Designing a minibinder against a Post-SET domain-containing protein

The target is a Post-SET domain-containing protein from Solirubrobacterales, or possibly one domain of it: MESRAERLALNEAAFRVANERAREWEERHQEMETELYLCECGDLSCPERIPLSREAYESVRSDSRRFFCAPGHQITDVETVIERHEHYVVVEKDPEVARLVTETDPRQP

The starting design is a minibinder of 72 residues: PTEELIEKFIEEMKEYFGDYFDSEEVRELLKKLNEEDLEIVMAIFAFLKDHSDDKKEVYEKIMFIIKIFADN

At the outset, the binder's third helix lies along a helical stretch of the target from Ala13 to Arg28 and also reaches Thr104. Its fourth helix meets the target's Leu38, on a strand, and Leu44 and Ser45, in a loop.

Every structure here is computed, and every effect on binding is judged from a modelled interface rather than measured. Each new design is made from the best so far, called the working design.

What happens with aspartate in place of Glu36 and proline in place of Phe47, both in the binder's third helix? Predicted affinity falls. Glu36 rests on the target's Trp25, while Phe47 covers its Ala13, Ala14, Val17 and Thr104. The new design cannot be placed reliably on the target. Proline lacks the backbone hydrogen that a helix uses for bonding, which makes it the likelier culprit, though the two effects cannot be separated.

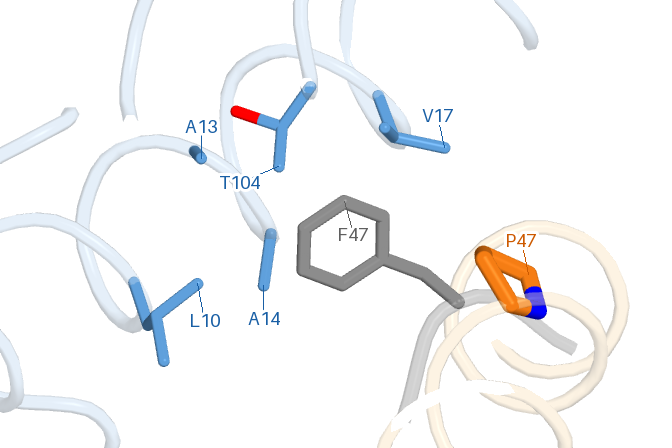
Proline in place of Phe47, overlaid on the earlier pose near the target's Ala13, Ala14, Val17 and Thr104, with the old side chain gray, the new one orange and target residues blue. Each close-up shows one of several predicted models, with close polar atoms joined by dashes; the text counts only contacts that most of the models share.

How does glutamine in place of Ile40 fare on its own? It lowers predicted affinity. From the third helix, isoleucine sits against the target's Ala18 and Ala22, and with glutamine no dependable binding pose emerges. Alanine side chains offer an amide no hydrogen-bond partner, so this patch probably suits a polar group poorly.

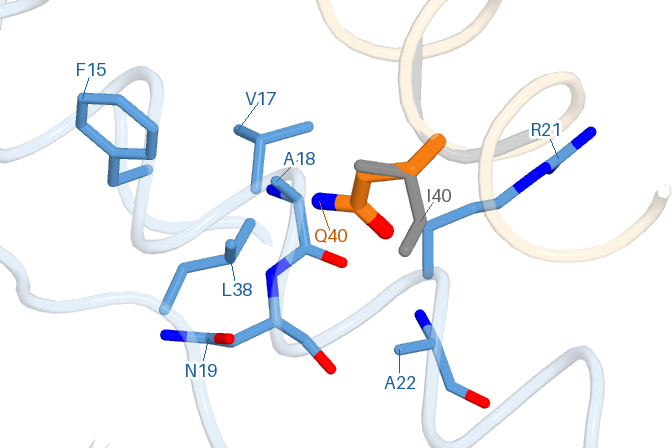
Glutamine in place of Ile40, overlaid on the earlier pose near the target's Ala18, Arg21 and Ala22.

What about leucine in place of Ile40, together with aspartate in place of His51 farther along the same helix? Predicted affinity falls sharply, and the binder's placement becomes uncertain. Leucine keeps the hydrocarbon character but branches differently against the target's two alanines. Aspartate puts a short, charged side chain where a ring rests on the target's Thr104. Either could be responsible.

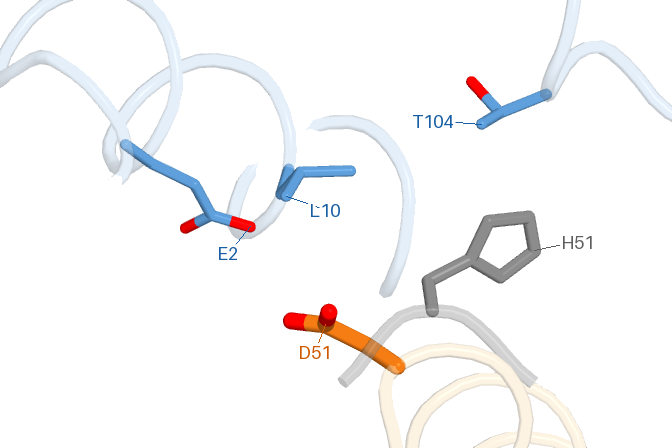
Aspartate in place of His51, overlaid on the earlier pose near the target's Glu2, Leu10 and Thr104.

What follows from proline in place of Glu39 and tyrosine in place of Phe69? Predicted affinity falls. In the third helix, Glu39 leans on the target's Trp25 and forms a salt bridge with its Arg28; in the fourth, Phe69 meets the target's Leu38. Proline removes a charge and may bend the helix, while tyrosine adds a hydroxyl to a nonpolar contact. The new pose is too uncertain to show which matters.

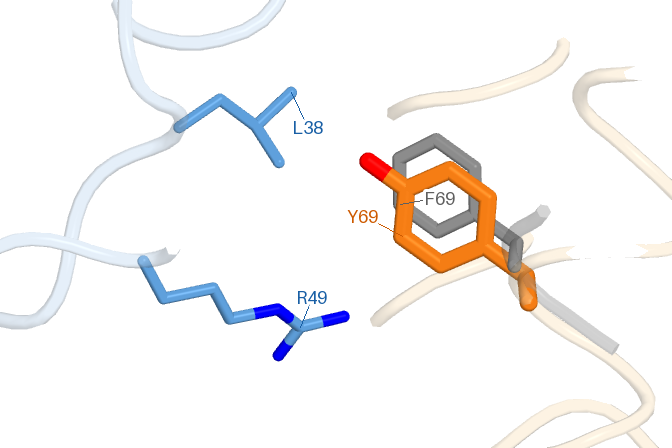
Tyrosine in place of Phe69, with the target's Leu38 and Arg49.

How does the binder respond to tryptophan in place of Ile40 and tyrosine in place of Phe64? Its predicted affinity drops, and it finds no convincing pose. Tryptophan may be too bulky for the space beside the target's Ala18 and Ala22. However, Phe64, in the fourth helix, lies against the target's Leu44 and Ser45, so the added hydroxyl could also contribute.

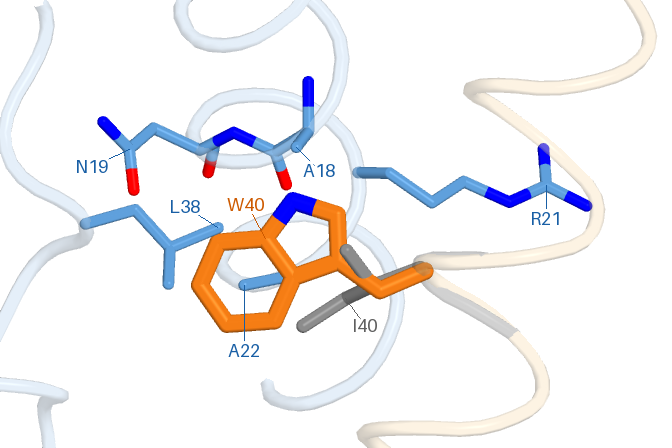
Tryptophan in place of Ile40, overlaid on the earlier pose near the target's Ala18, Ala22 and Leu38.

What comes of lysine in place of Glu36 and tyrosine in place of His51? Predicted affinity rises sharply, and this becomes the working design. Glu36 holds a negative charge near the target's Glu26, whereas lysine forms a salt bridge with that residue and lies against the target's Ala22 and Trp25. Tyrosine keeps histidine's contact with the target's Thr104, while the binder's Glu35 leaves Trp25. Turning repulsion into attraction plausibly helps, but the larger ring at position 51 may matter as much.

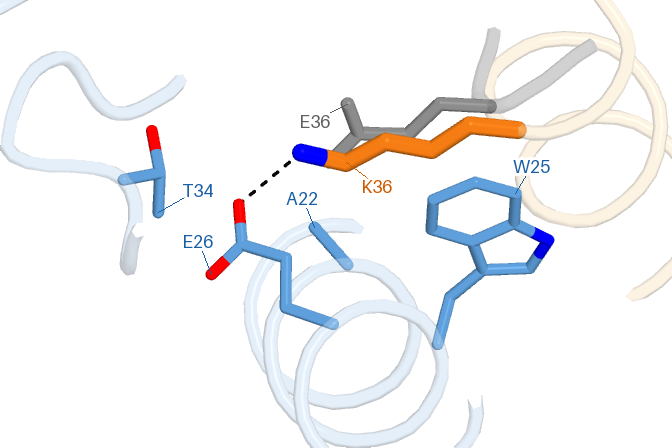
Lysine in place of Glu36, with the target's Ala22, Trp25 and Glu26.

What does glycine in place of Glu57, in the fourth helix, do? Predicted affinity falls. Neither residue touches the target consistently, so contacts do not explain the result. Glycine's flexibility may make the helix less stable.

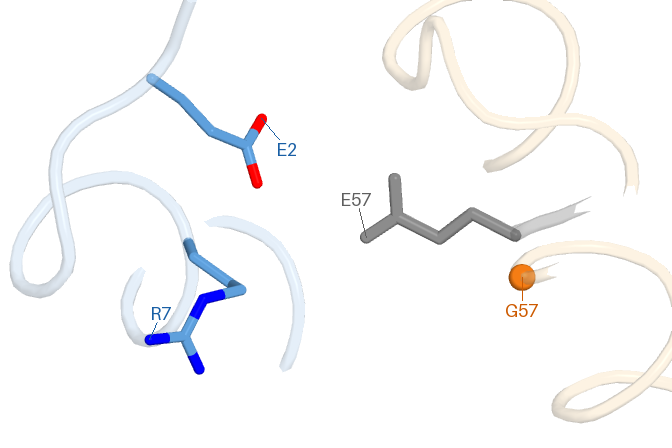
Glycine in place of Glu57, with the target's Glu2 and Arg7.

And proline in place of Glu39, this time alone? The fall in predicted affinity is large. Glutamate's contact with the target's Trp25 and its salt bridge with Arg28 disappear, and proline only grazes the target's Arg21. The binder's Lys36 also stops resting against the target's Ala22 and Glu26, which suggests that proline disturbs the neighbouring turn of helix too.

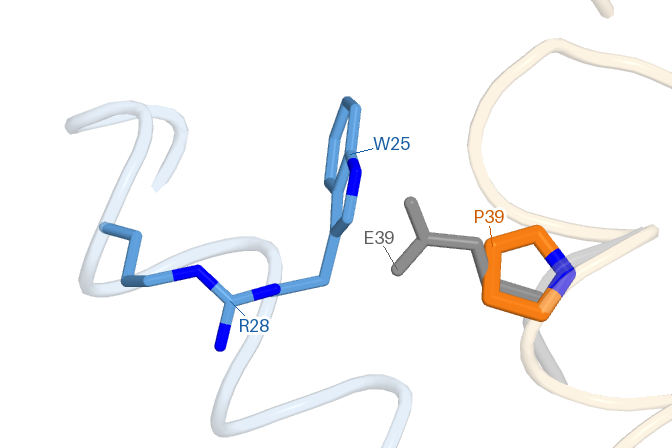
Proline in place of Glu39, with the target's Trp25 and Arg28.

How do tyrosine in place of Ile40 and valine in place of Ile44 work together? Predicted affinity falls steeply. The isoleucines, a turn apart, share the target's Ala18, and Ile40 also meets its Arg21 and Ala22. Enlarging one while shortening the other may stop the helix from lying flat, although there is no trustworthy new pose to confirm this.

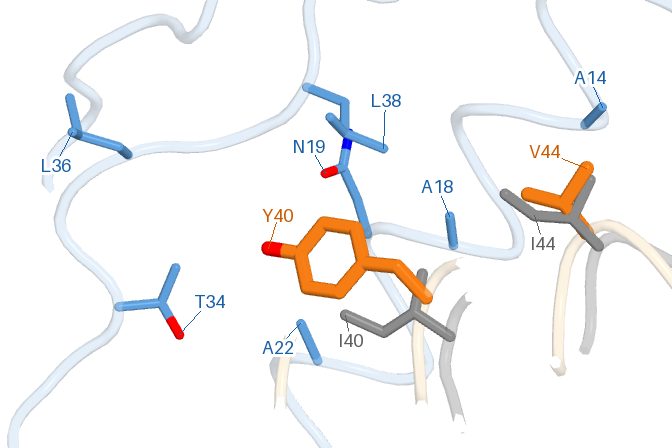
Tyrosine in place of Ile40 and valine in place of Ile44, with the target's Ala14, Ala18 and Ala22.

What is the effect of alanine in place of Phe64? Predicted affinity rises, and the substitution is kept. By this stage the phenylalanine has no consistent contact with the target. Alanine just brushes the target's Leu44 and Ser45, and the binder's Ile65 gains a contact with the target's Phe15. Removing a bulky ring may let the fourth helix settle more comfortably.

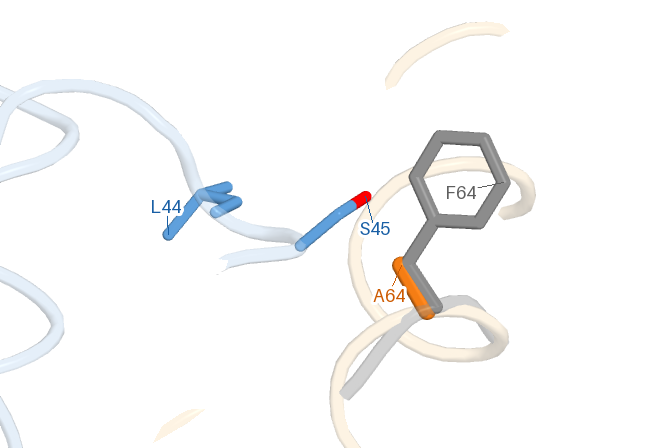
Alanine in place of Phe64, with the target's Leu44 and Ser45.

One turn along, what does asparagine in place of Ile68 bring? Predicted affinity rises, so asparagine joins the working design. Isoleucine simply rests on the target's Ser45. Asparagine keeps that contact and adds hydrogen bonds to the backbone of the target's Leu44 and Cys46. Loops often leave backbone groups free for a polar partner, and these bonds seem to outweigh the loss of a contact between the binder's Tyr51 and the target's Leu10.

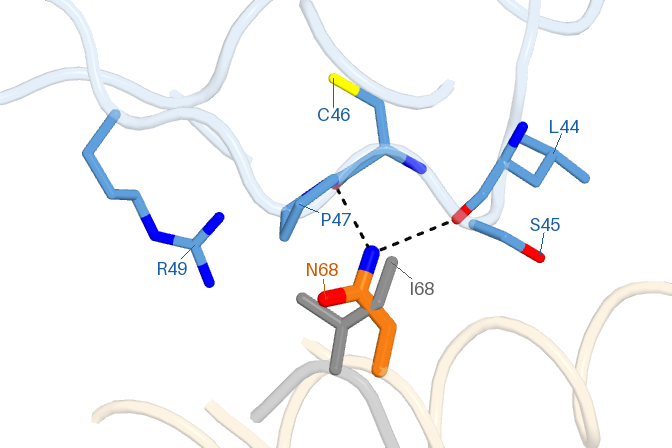
Asparagine in place of Ile68, with the target's Leu44, Ser45 and Cys46.

What happens with serine in place of Glu57 and tyrosine in place of Phe69? Predicted affinity falls sharply. Serine removes a negative charge that now sits near the target's Glu2, tyrosine still meets the target's Leu38, and the binder's Tyr51 regains Leu10. Yet the binder's Ile65 leaves the target's Phe15, and Asn68 loses its hydrogen bond to the target's Leu44 and its contact with Ser45. The fourth helix appears to shift, and either substitution could cause that.

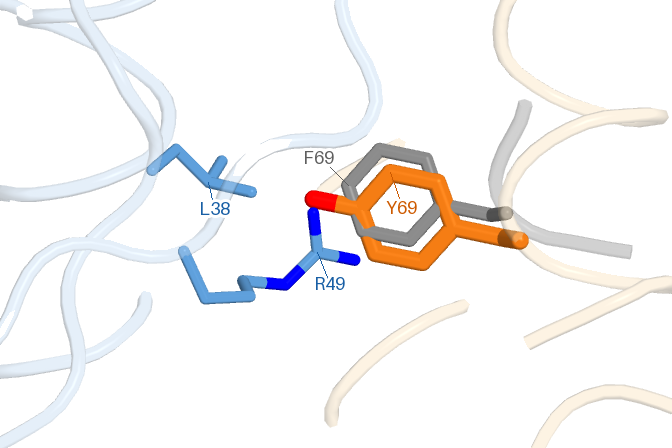
Tyrosine in place of Phe69, beside the target's Leu38 and Arg49.

How does lysine in place of Glu11, in the binder's first helix, fare? Predicted affinity stays about level, and the working design stands. Neither side chain engages the target, which probably explains why reversing the charge matters so little.

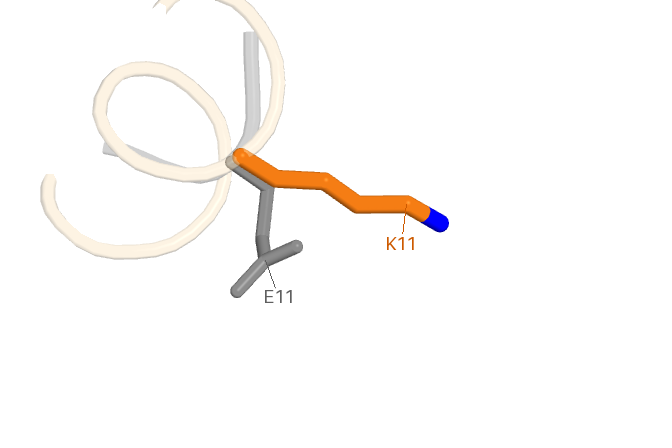
Lysine in place of Glu11, with no target residue near enough to draw.

What about asparagine in place of both Glu15 and Glu28, in the binder's first and second helices? Predicted affinity is essentially unchanged, and neither is kept. Both positions lack lasting contact with the target, whether charged or neutral.

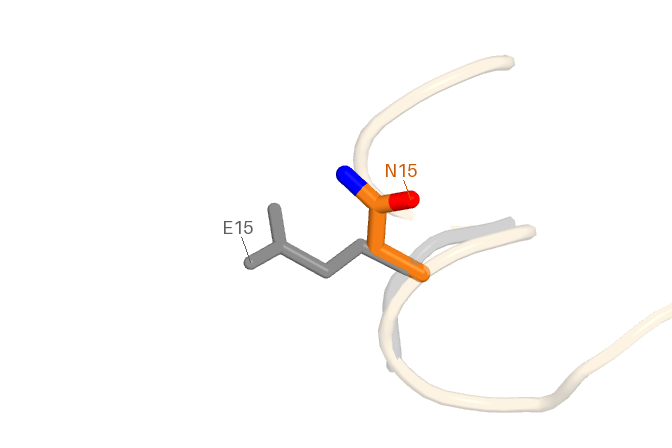
Asparagine in place of Glu15, with no target residue close enough to show.

What follows from valine in place of Phe47 and alanine in place of Ser52, in the loop after the third helix? Predicted affinity rises, and both are carried forward. Valine keeps only the target's Thr104 from the ring's contacts, but the binder's Ile44 takes over the target's Ala14 and Val17. Alanine lightly touches the target's Glu2 and Leu10, where serine has no regular contact.

Elsewhere, the binder's Glu35 returns to the target's Trp25, while Lys36 loses the target's Ala22 and Glu26, salt bridge included. The helix seems to reseat itself, though neither substitution can be credited alone.

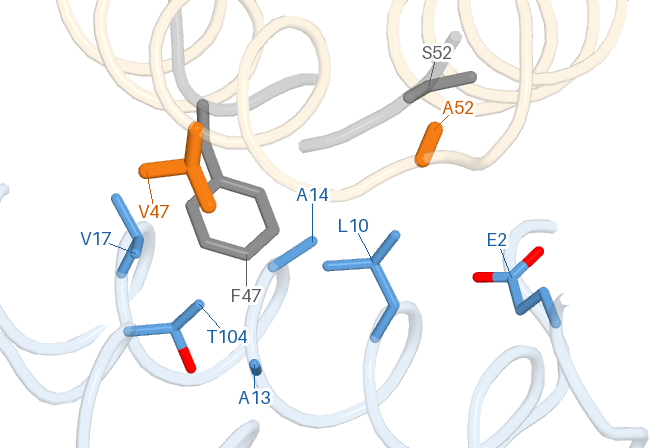
Valine in place of Phe47 and alanine in place of Ser52, with the target's Glu2, Leu10, Ala14, Val17 and Thr104.

What does glutamate in place of Leu5, in the binder's first helix, do? Predicted affinity hardly moves, so leucine stays. Neither residue holds a target contact. The binder's Lys36 regains the target's Ala22 and its salt bridge with Glu26, and Glu39 gains a bridge to the target's Arg21, a reminder that extra modelled salt bridges need not improve a design.

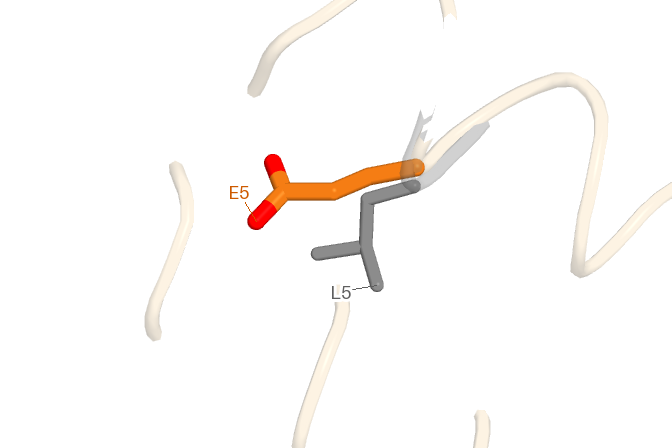
Glutamate in place of Leu5, with no target residue within drawing range.

How do leucine in place of Asp53 and arginine in place of Phe69 fare? Predicted affinity falls a long way. From the binder's loop, leucine keeps aspartate's contact with the target's Glu2 and adds Met1. Arginine gives up the target's Leu38 and brings a positive charge near its Arg49.

The binder's Lys36 recovers the target's Glu26 and Ile44 trades Val17 for Ala18, but Val47 leaves the target's Thr104 and Tyr51 loses a hydrogen bond to its Glu103. Repulsion and lost packing at position 69 are a plausible cause, though the leucine may share the blame.

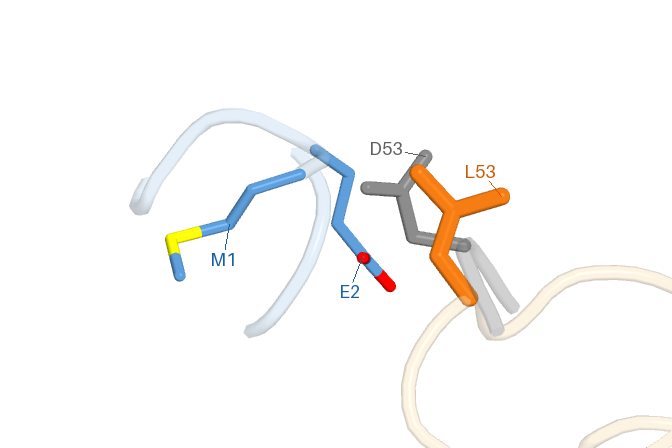
Leucine in place of Asp53, with the target's Met1 and Glu2.

The best design overall carries Lys36, Val47, Tyr51, Ala52, Ala64 and Asn68, and its predicted affinity is far above that of the starting design: PTEELIEKFIEEMKEYFGDYFDSEEVRELLKKLNEKDLEIVMAIFAVLKDYADDKKEVYEKIMAIIKNFADN

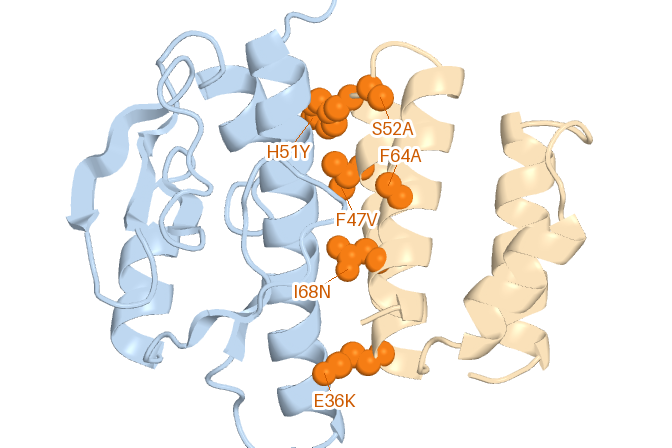
The whole final complex, with the target pale blue, the binder pale orange and the side chains that differ from the start shown as orange spheres.

What, then, does this target want from a binder? The predictions favor a third helix with a compact, nonpolar face: Ile40 on the target's Ala18 and Ala22, Ala43 on its Arg21, Ile44 on its Ala14 and Val17, and Val47 on its Thr104. At one end, the binder's Glu35, Lys36 and Glu39 gather at the target's Trp25, with Glu39 paired to its Arg28. At the other, Tyr51 lies among the target's Leu10, Leu100 and Thr104 and hydrogen-bonds to its Glu103. Lys36 and Tyr51 are favored as a pair, as are Val47 and Ala52.

On the fourth helix, the predictions favor a small residue at 64 and an amide at 68 that can bond to the target's loop backbone. The binder's Lys61 and Ile65 rest on the target's Leu44, with Lys61 also bonding to its Asn11 and the backbone of Arg7, while Phe69 covers its Leu38.

They disfavor proline at 39, glycine at 57 and glutamine at 40. Every other design that replaces Ile40 or Phe69 also loses predicted affinity, though each carries a second substitution, so both are best left alone. The substitutions tried in the first two helices, away from the interface, offer no predicted gain.